# An antibody Fv against a putative pterin-4-alpha-carbinolamine dehydratase

Target dehydratase sequence: MSIEPLTDEERADALDALPDWDYDDGRDAISRSFTFPDFSAAFAFMTRVALYAEKHDHHPEWSNVWNRVDILLTTHDAGGLSHRDVAMAEAIEALAE

Starting antibody sequence: VH: QVELVQSGAEVKKPGESLKISCKGSGYNFIFAAIGWVRQAPGKGLEWMGIILFFIGRRRYSPSFQGQVTISADKSISTAYLQWSSLKASDTAMYYCARLLIVTRGSDKAYWGQGTLVTVSS VL: DIALTQPASVSGSPGQSITISCTGTSSDVGGYKSVSWYQQHPGKAPKLMIYEDSKRPSGVSNRFSGSKSGNTASLTISGLQAEDEADYYCSSYAKSTRQIVFGGGTKLTVL

Co-folded model of the target and the binder:
């Protein structure tokens, strides 16, 4: 059973609920940059995101430079953005608070 | 044929509680994002907050944080707006809506008919 | 705090064109990403007239057009008709306060 990409209307609702995430229509993906006081805080955040990713078998495309973490979410098996990305985006926002 | 149907007008006294509803039909509301908008008599539109049904995540305008509760029951495609203790200043028309302000690729905004709440002694 | 400034009122005669402005007060590089315009007749729910700065929803007359330049969005109504008399609101997302904001509204009178 494959994971389905969001329909156009489901994507519209998700983006309206995730207004701080940018949509990349070429990748059918959402992205966001997070900035922390220092590297220790950025790495701690990444560690908590990694634990979520391992638990849910869903992993971000991401990078870190000092206090900045750049995250892109999409679902390879769906060929685009899915509800798994929406759920992960919400979890990431909670972890960054 | 998408509809957002709100509960009927309310006349209340200060200090009373109230929960008003917004029931959706005509598309898959399990993943819907529904906002609430207030309009005081003769005044403009004010965004109160939004709920994403899928995970129940709520976001409030700073002006309304702690003043109201937004919730949903996705099993019956219904969003709620609730006060624990009404004030006279809560007198307003309240709309639920699919606003599409930050989204791309959809022109399908929907508004409920509004619920008039009157709070007076 | 983000505020969207609109004129309180505008007026025009049937057949004329009018423009309603919407100016952000705390914009940065990139400004508002998406400005929407809503029409509201008395006693009715608002109706989406323009989204993504300049796009019209299906079923909205091509007499309505939207544009944006710098920190100011504009709604232009051409061929003004009596039924265009209504309140008009712009809206956008204010990233600094993480909230959706509406402009104060503009009452259009058709003389």

The site was largely helical and rich in acidic residues. One target helix presented Glu9, Asp13 and Asp16 and led into a loop carrying Pro19 and Asp20. Another presented His83, Glu90 and Glu93, with Glu97 just beyond it. Numbering is sequential along each chain. Binder residues are marked heavy or light, and unmarked residues belong to the target.

All structures and binding outcomes described here were computed predictions, not measurements. Each design was compared with the baseline, the best design up to that point.

## The site's edges and heavy CDR3

Introducing heavy p.Arg57Tyr/light p.Tyr93Arg was predicted to weaken binding greatly. Heavy Arg57 had formed salt bridges with Glu90 and Glu97, while light Tyr93 had rested against Pro19 and hydrogen-bonded to Asp20. The variant could not be placed reliably, and neither replacement could be blamed alone.

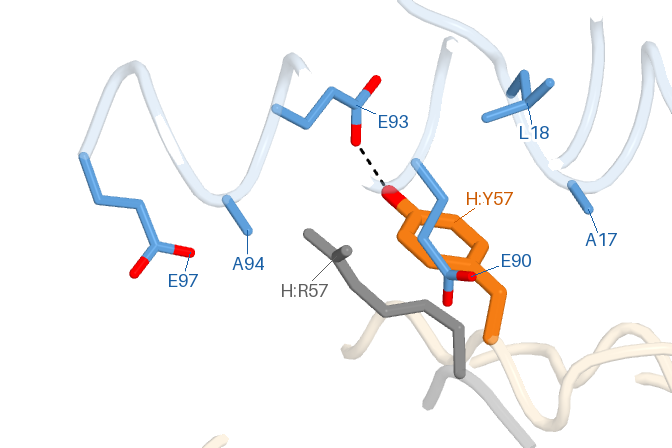
Heavy p.Arg57Tyr near Glu90, Glu93 and Glu97, with the old side chain gray, the new one orange and target residues blue. These views use one predicted model apiece and draw its polar contacts as dashes; the discussion ignores those that don't recur across predictions.

In simulations, heavy p.Arg59Gly/p.Leu100Arg was predicted to bind about as favorably as the baseline and was not kept. Heavy position 59 lost its salt bridge to Glu93 and its contacts with Ala17 and Pro19, while heavy Arg100 paired with Asp13 and Asp16. The gain may have offset the loss.

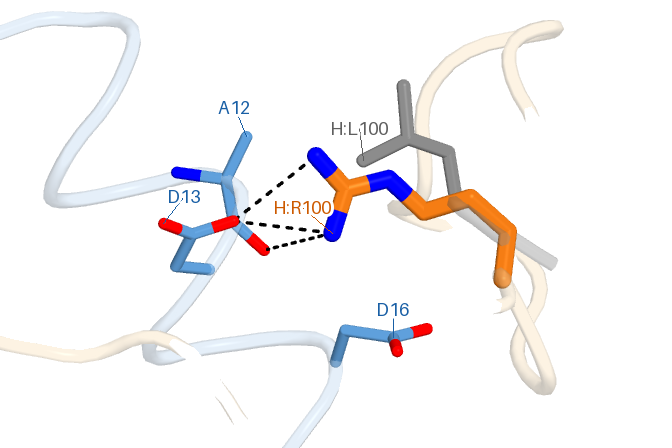
Heavy p.Leu100Arg beside Ala12, Asp13 and Asp16.

Between the baseline and heavy p.Gly105Phe, the better predicted binder was the baseline, by far. The glycine had made no steady contact, and the variant had no dependable pose, so contacts did not explain the result.

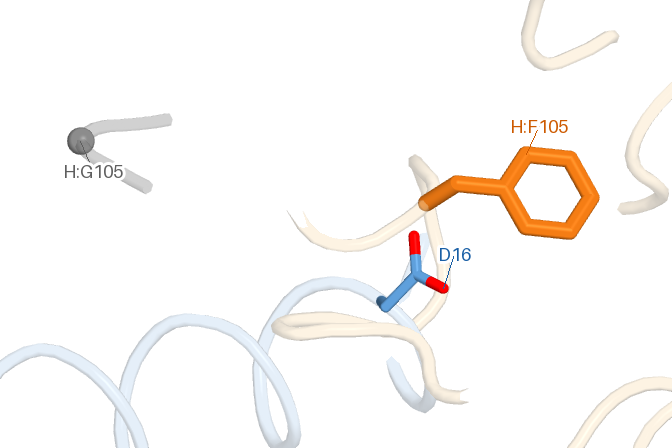
Heavy p.Gly105Phe overlaid on the earlier pose, near Asp16.

With heavy p.Arg98Ser/p.Val102Trp, predicted binding fell far below the baseline. Heavy Arg98 had paired with Glu9 and Asp13, and heavy Val102 had fitted against Asp16 and Pro19. Lost charge or added bulk could have been responsible, but the new arrangement was uncertain.

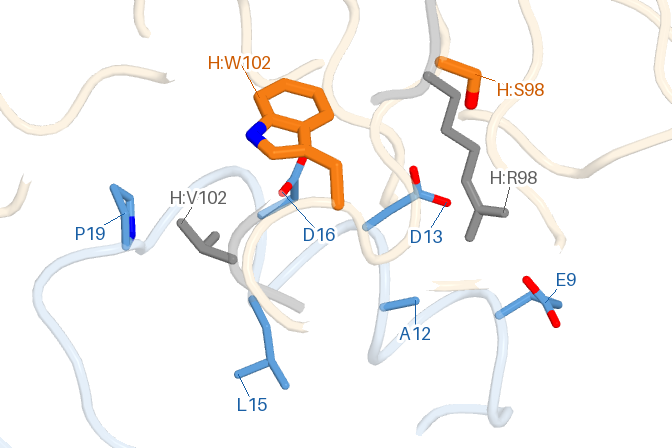
Heavy p.Arg98Ser/p.Val102Trp overlaid on the earlier pose, with Glu9, Asp13, Asp16 and Pro19.

The binder with heavy p.Thr103Tyr/p.Lys108Tyr was expected to bind less avidly. Heavy Thr103 had hydrogen-bonded to the Ala12 backbone, and heavy Lys108 had formed a salt bridge with Glu9. Tyrosine could not supply that charge, and neither ring was placed with confidence.

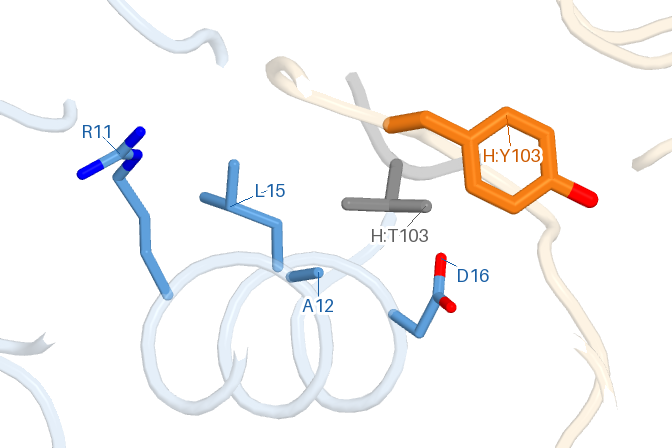
Heavy p.Thr103Tyr near Arg11, Ala12, Leu15 and Asp16.

Introducing heavy p.Val102Ile weakened predicted binding. Isoleucine still touched Pro19, but the backbone hydrogen bonds from heavy positions 100 and 102 to Asp16 disappeared, as did the bond from heavy Thr103 to Ala12. One extra carbon apparently shifted a closely fitted loop.

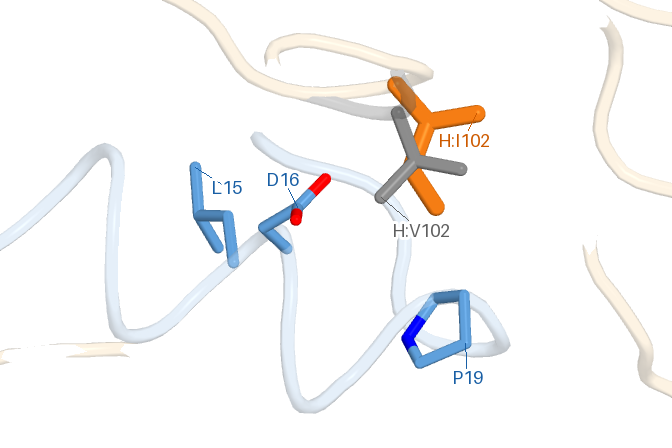
Heavy p.Val102Ile beside Leu15, Asp16 and Pro19.

## The two acidic helices

In simulations, heavy p.Arg57Leu/p.Arg98Leu was computed to bind far less favorably than the baseline. The arginines had formed salt bridges with one acidic patch each, Glu90 and Glu97 on one side and Glu9 and Asp13 on the other. No reliable pose emerged, plausibly because leucine could pair with neither patch.

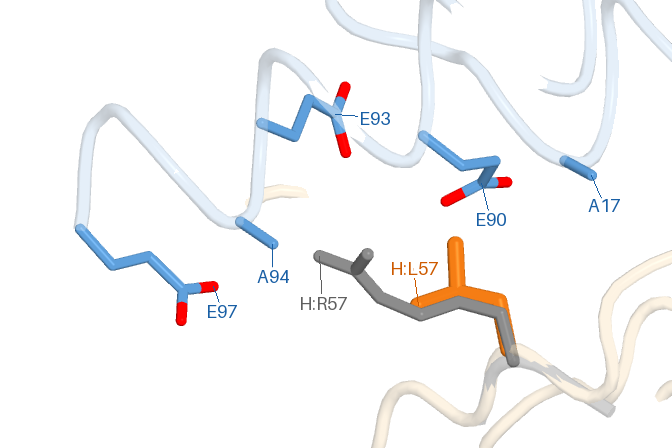
Heavy p.Arg57Leu overlaid on the earlier pose, near Glu90, Glu93 and Glu97.

Between the baseline and heavy p.Arg57Tyr/p.Leu99Arg, the better predicted binder was the variant, which became the new baseline. Heavy Leu99 had only grazed Asp16. Arginine there formed salt bridges with Glu9 and Asp13, hydrogen-bonded to the Glu9 backbone and lay along Ala12 and Asp16. Heavy Tyr57 traded the old salt bridges for contact with Ala94. A long, positive side chain at heavy 99 seemed well suited to the acidic helix, although this comparison did not separate the replacements.

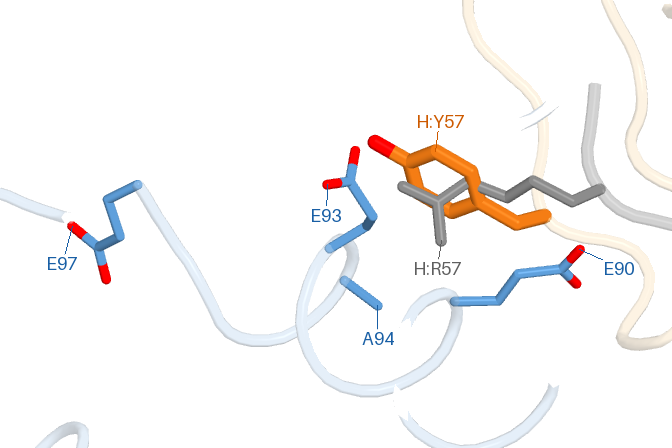
Heavy p.Arg57Tyr beside Glu90, Glu93, Ala94 and Glu97.

With heavy p.Ile101Val/p.Gly105Phe, predicted binding rose above the baseline, and both replacements were carried forward. Heavy Val101 made a backbone hydrogen bond to Asp16, which isoleucine had only brushed. Where glycine had offered nothing steady, heavy Phe105 nestled among Asp8, Arg11, Ala12, Leu15 and Tyr23. The same phenylalanine had fared badly in the starting antibody, so its effect apparently depended on heavy Val101, the previously retained replacements, or both.

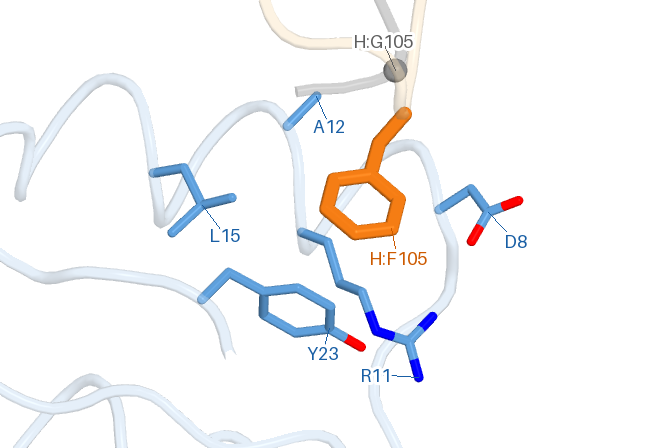
Heavy p.Gly105Phe among Asp8, Arg11, Ala12, Leu15 and Tyr23.

The binder with heavy p.Arg99Leu was expected to bind far less avidly. This reversal removed the side chain that paired with Glu9 and Asp13, and the complex no longer had a trustworthy pose. As a single replacement, it isolated the importance of heavy Arg99 in this baseline.

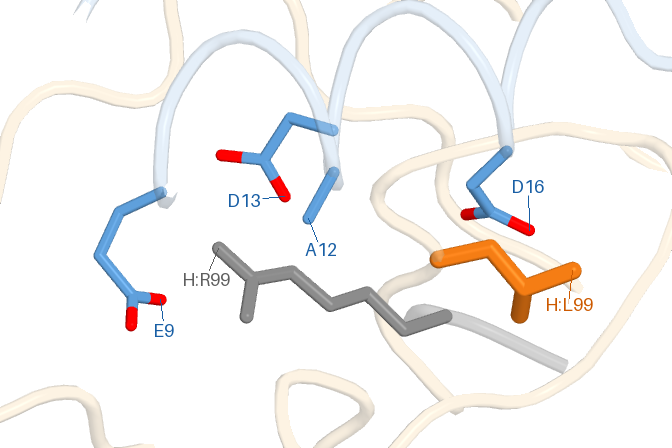
Heavy p.Arg99Leu overlaid on the earlier pose, with Glu9, Ala12, Asp13 and Asp16.

## Aromatic contacts around the site

Introducing heavy p.Phe54Glu/p.Lys108His was predicted to weaken binding. Heavy Glu54 kept the contact with Ala87 but also lay against Glu90, where like charges may have repelled. Heavy position 108 lost its faint contact with Glu9, and heavy Ser106 lost a hydrogen bond to the same residue.

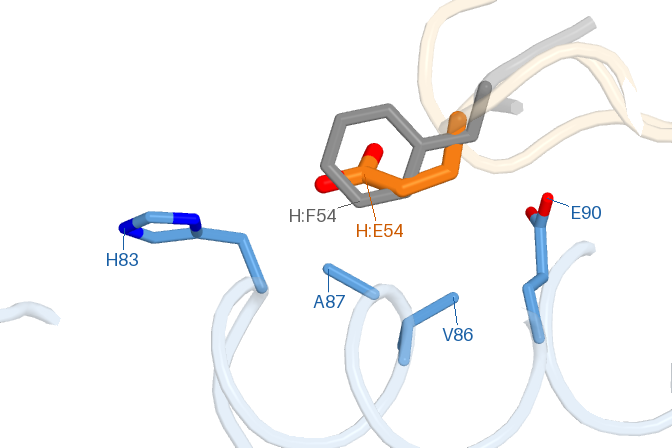
Heavy p.Phe54Glu near His83, Val86, Ala87 and Glu90.

In simulations, heavy p.Phe31Asn/p.Ala33Arg was predicted to bind much less favorably. Heavy position 31 kept His83 but lost Val86. Heavy Arg33 retained contact with Ala17, reached Ala14 and formed a salt bridge with Glu90, yet heavy Arg99 lost its backbone bond to Asp16. The added charge pair apparently could not make up for a disturbed fit.

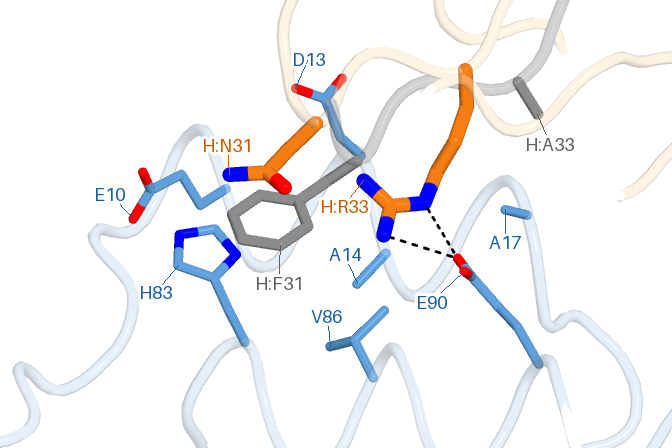
Heavy p.Phe31Asn/p.Ala33Arg with Ala14, Ala17, His83, Val86 and Glu90.

Between the baseline and heavy p.Val101Ile/p.Phe105Asn, the baseline was the better predicted binder. Heavy Ile101 kept the backbone bond to Asp16 and added contact with Pro19. Heavy Asn105 reached Leu15 and Tyr23 but no longer Asp8, Arg11 or Ala12, and its neighbors lost their links to Asp25 and Glu9. The smaller, polar side chain probably covered this patch less well.

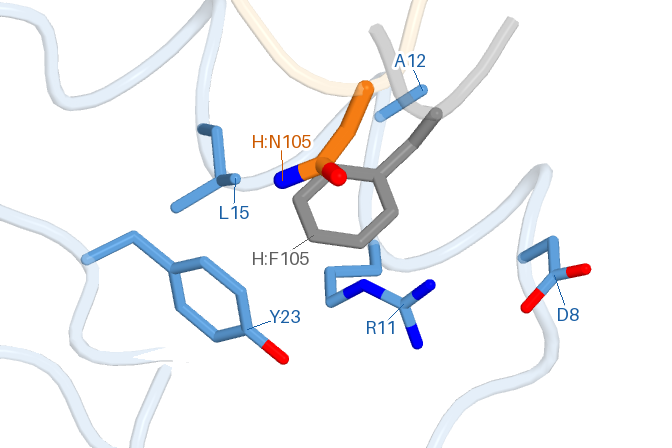
Heavy p.Phe105Asn near Asp8, Arg11, Ala12, Leu15 and Tyr23.

With heavy p.Phe54Lys/p.Arg99Gly, predicted binding ranked far below the baseline. Heavy Lys54 gave up Ala87 and only skimmed His83. Heavy Gly99 preserved the backbone bond to Asp16 but had no side chain to offer Glu9 and Asp13. This agreed with the earlier loss of that arginine, although heavy Tyr57 also lost contacts.

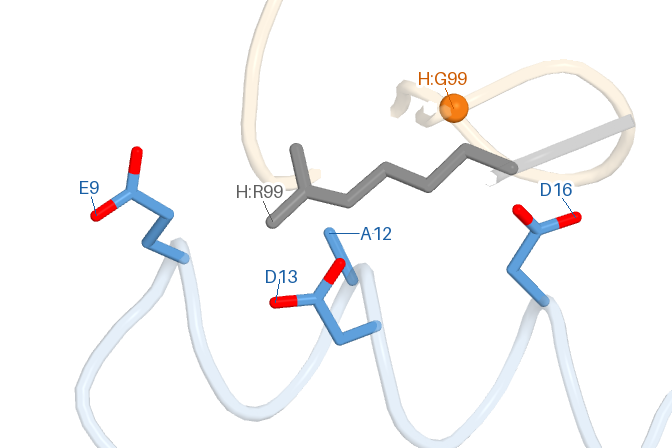
Heavy p.Arg99Gly beside Glu9, Ala12, Asp13 and Asp16.

The binder with light p.Tyr93Arg alone was expected to bind much less avidly. Arginine stayed against Pro19 and gained a salt bridge with Asp16, but gave up the tyrosine's packing and hydrogen bond with Asp20. Heavy Leu100 also lost its backbone bond to Asp16, suggesting that the arginine competed for a residue already engaged by heavy CDR3.

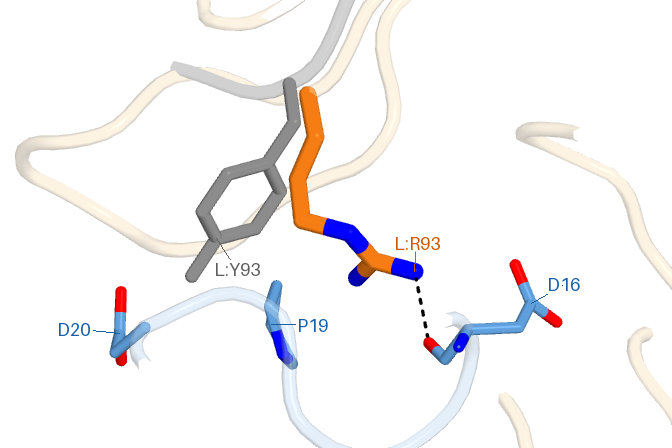
Light p.Tyr93Arg beside Asp16, Pro19 and Asp20.

Introducing heavy p.Phe54Tyr/p.Phe105Glu weakened computed binding. Heavy Tyr54 kept Ala87 and added a hydrogen bond to His83. Heavy Glu105 formed a salt bridge with Arg11 but lost the ring's contacts with Asp8 and Tyr23. Broad packing at heavy 105 again seemed preferable to a polar side chain, though the paired replacements left the cause open.

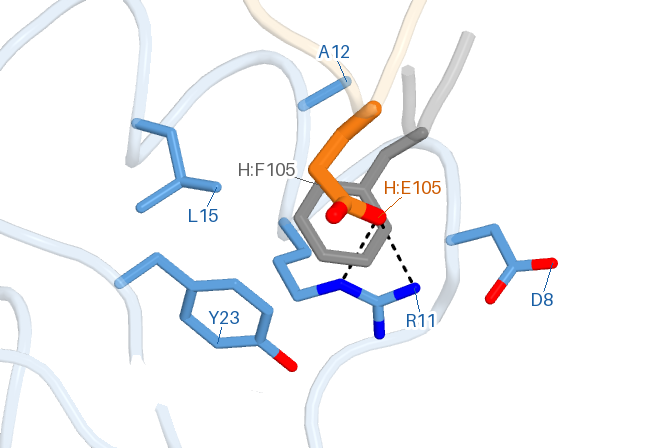
Heavy p.Phe105Glu among Asp8, Arg11, Ala12, Leu15 and Tyr23.

## Heavy CDR2 and the Glu90 helix

In simulations, heavy p.Phe53His was predicted to bind more favorably and became the baseline. Phenylalanine had made no lasting contact, and histidine itself scarcely reached Glu90. However, heavy Phe54 gained contact with His83 and a backbone hydrogen bond to Glu90, and heavy Ile55 settled against Ala91, while heavy Phe31 lost Val86. The benefit was probably indirect, arising from how the loop sat on the helix.

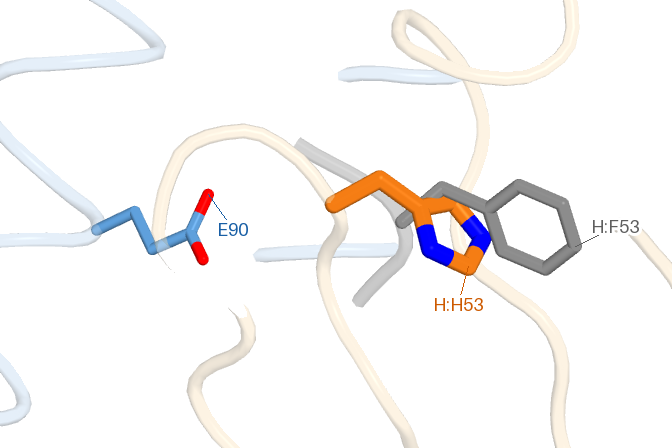
Heavy p.Phe53His near Glu90.

Between the baseline and heavy p.Tyr57Asn, neither was clearly the better predicted binder, so tyrosine stayed. Asparagine lost the contacts with Glu93, Ala94 and Glu97, but kept the backbone hydrogen bond to Glu90 and added a bond to that residue's own backbone. The ring appeared dispensable in this setting.

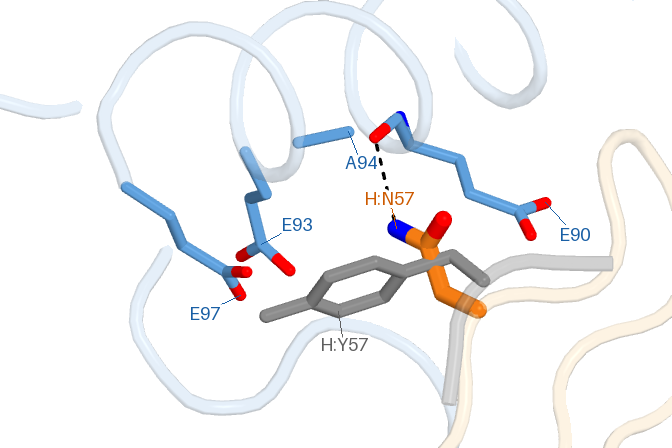
Heavy p.Tyr57Asn beside Glu90, Glu93, Ala94 and Glu97.

## The whole interface

The best design carried heavy p.Phe53His/p.Arg57Tyr/p.Leu99Arg/p.Ile101Val/p.Gly105Phe. It was predicted to bind far better than the starting antibody, and its interface was modelled with confidence.

Final antibody sequence: VH: QVELVQSGAEVKKPGESLKISCKGSGYNFIFAAIGWVRQAPGKGLEWMGIILHFIGYRRYSPSFQGQVTISADKSISTAYLQWSSLKASDTAMYYCARRLVVTRFSDKAYWGQGTLVTVSS VL: DIALTQPASVSGSPGQSITISCTGTSSDVGGYKSVSWYQQHPGKAPKLMIYEDSKRPSGVSNRFSGSKSGNTASLTISGLQAEDEADYYCSSYAKSTRQIVFGGGTKLTVL

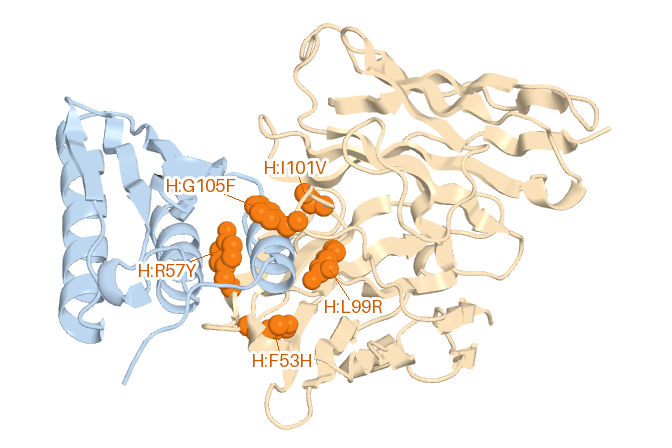
The final complex, with the target pale blue, the binder pale orange and the side chains that differ from the start as orange spheres.

The predictions favored positive charge aimed at Glu9 and Asp13, most clearly arginine at heavy 99, with heavy Arg98 beside it. They favored a close backbone fit to Asp16 through heavy positions 99 to 101, and valine over isoleucine at heavy 102. Phenylalanine at heavy 105 suited the patch around Leu15 and Tyr23, but only in the company of other retained replacements.

At the other helix, the favored design had histidine at heavy 53, phenylalanine at heavy 54 against His83, Val86 and Ala87, and backbone hydrogen bonds from heavy positions 54 to 57 to Glu90. Heavy 57 accepted either tyrosine or asparagine. At the Pro19 and Asp20 loop, tyrosine was strongly preferred to arginine at light 93.

The predictions disfavored removing heavy Arg99, enlarging heavy Val102, and designs that swapped the rings at heavy 31, 54 or 105 for small polar or charged side chains. Even on this acidic surface, a new salt bridge was no guarantee of better predicted binding when existing packing or backbone hydrogen bonds were lost.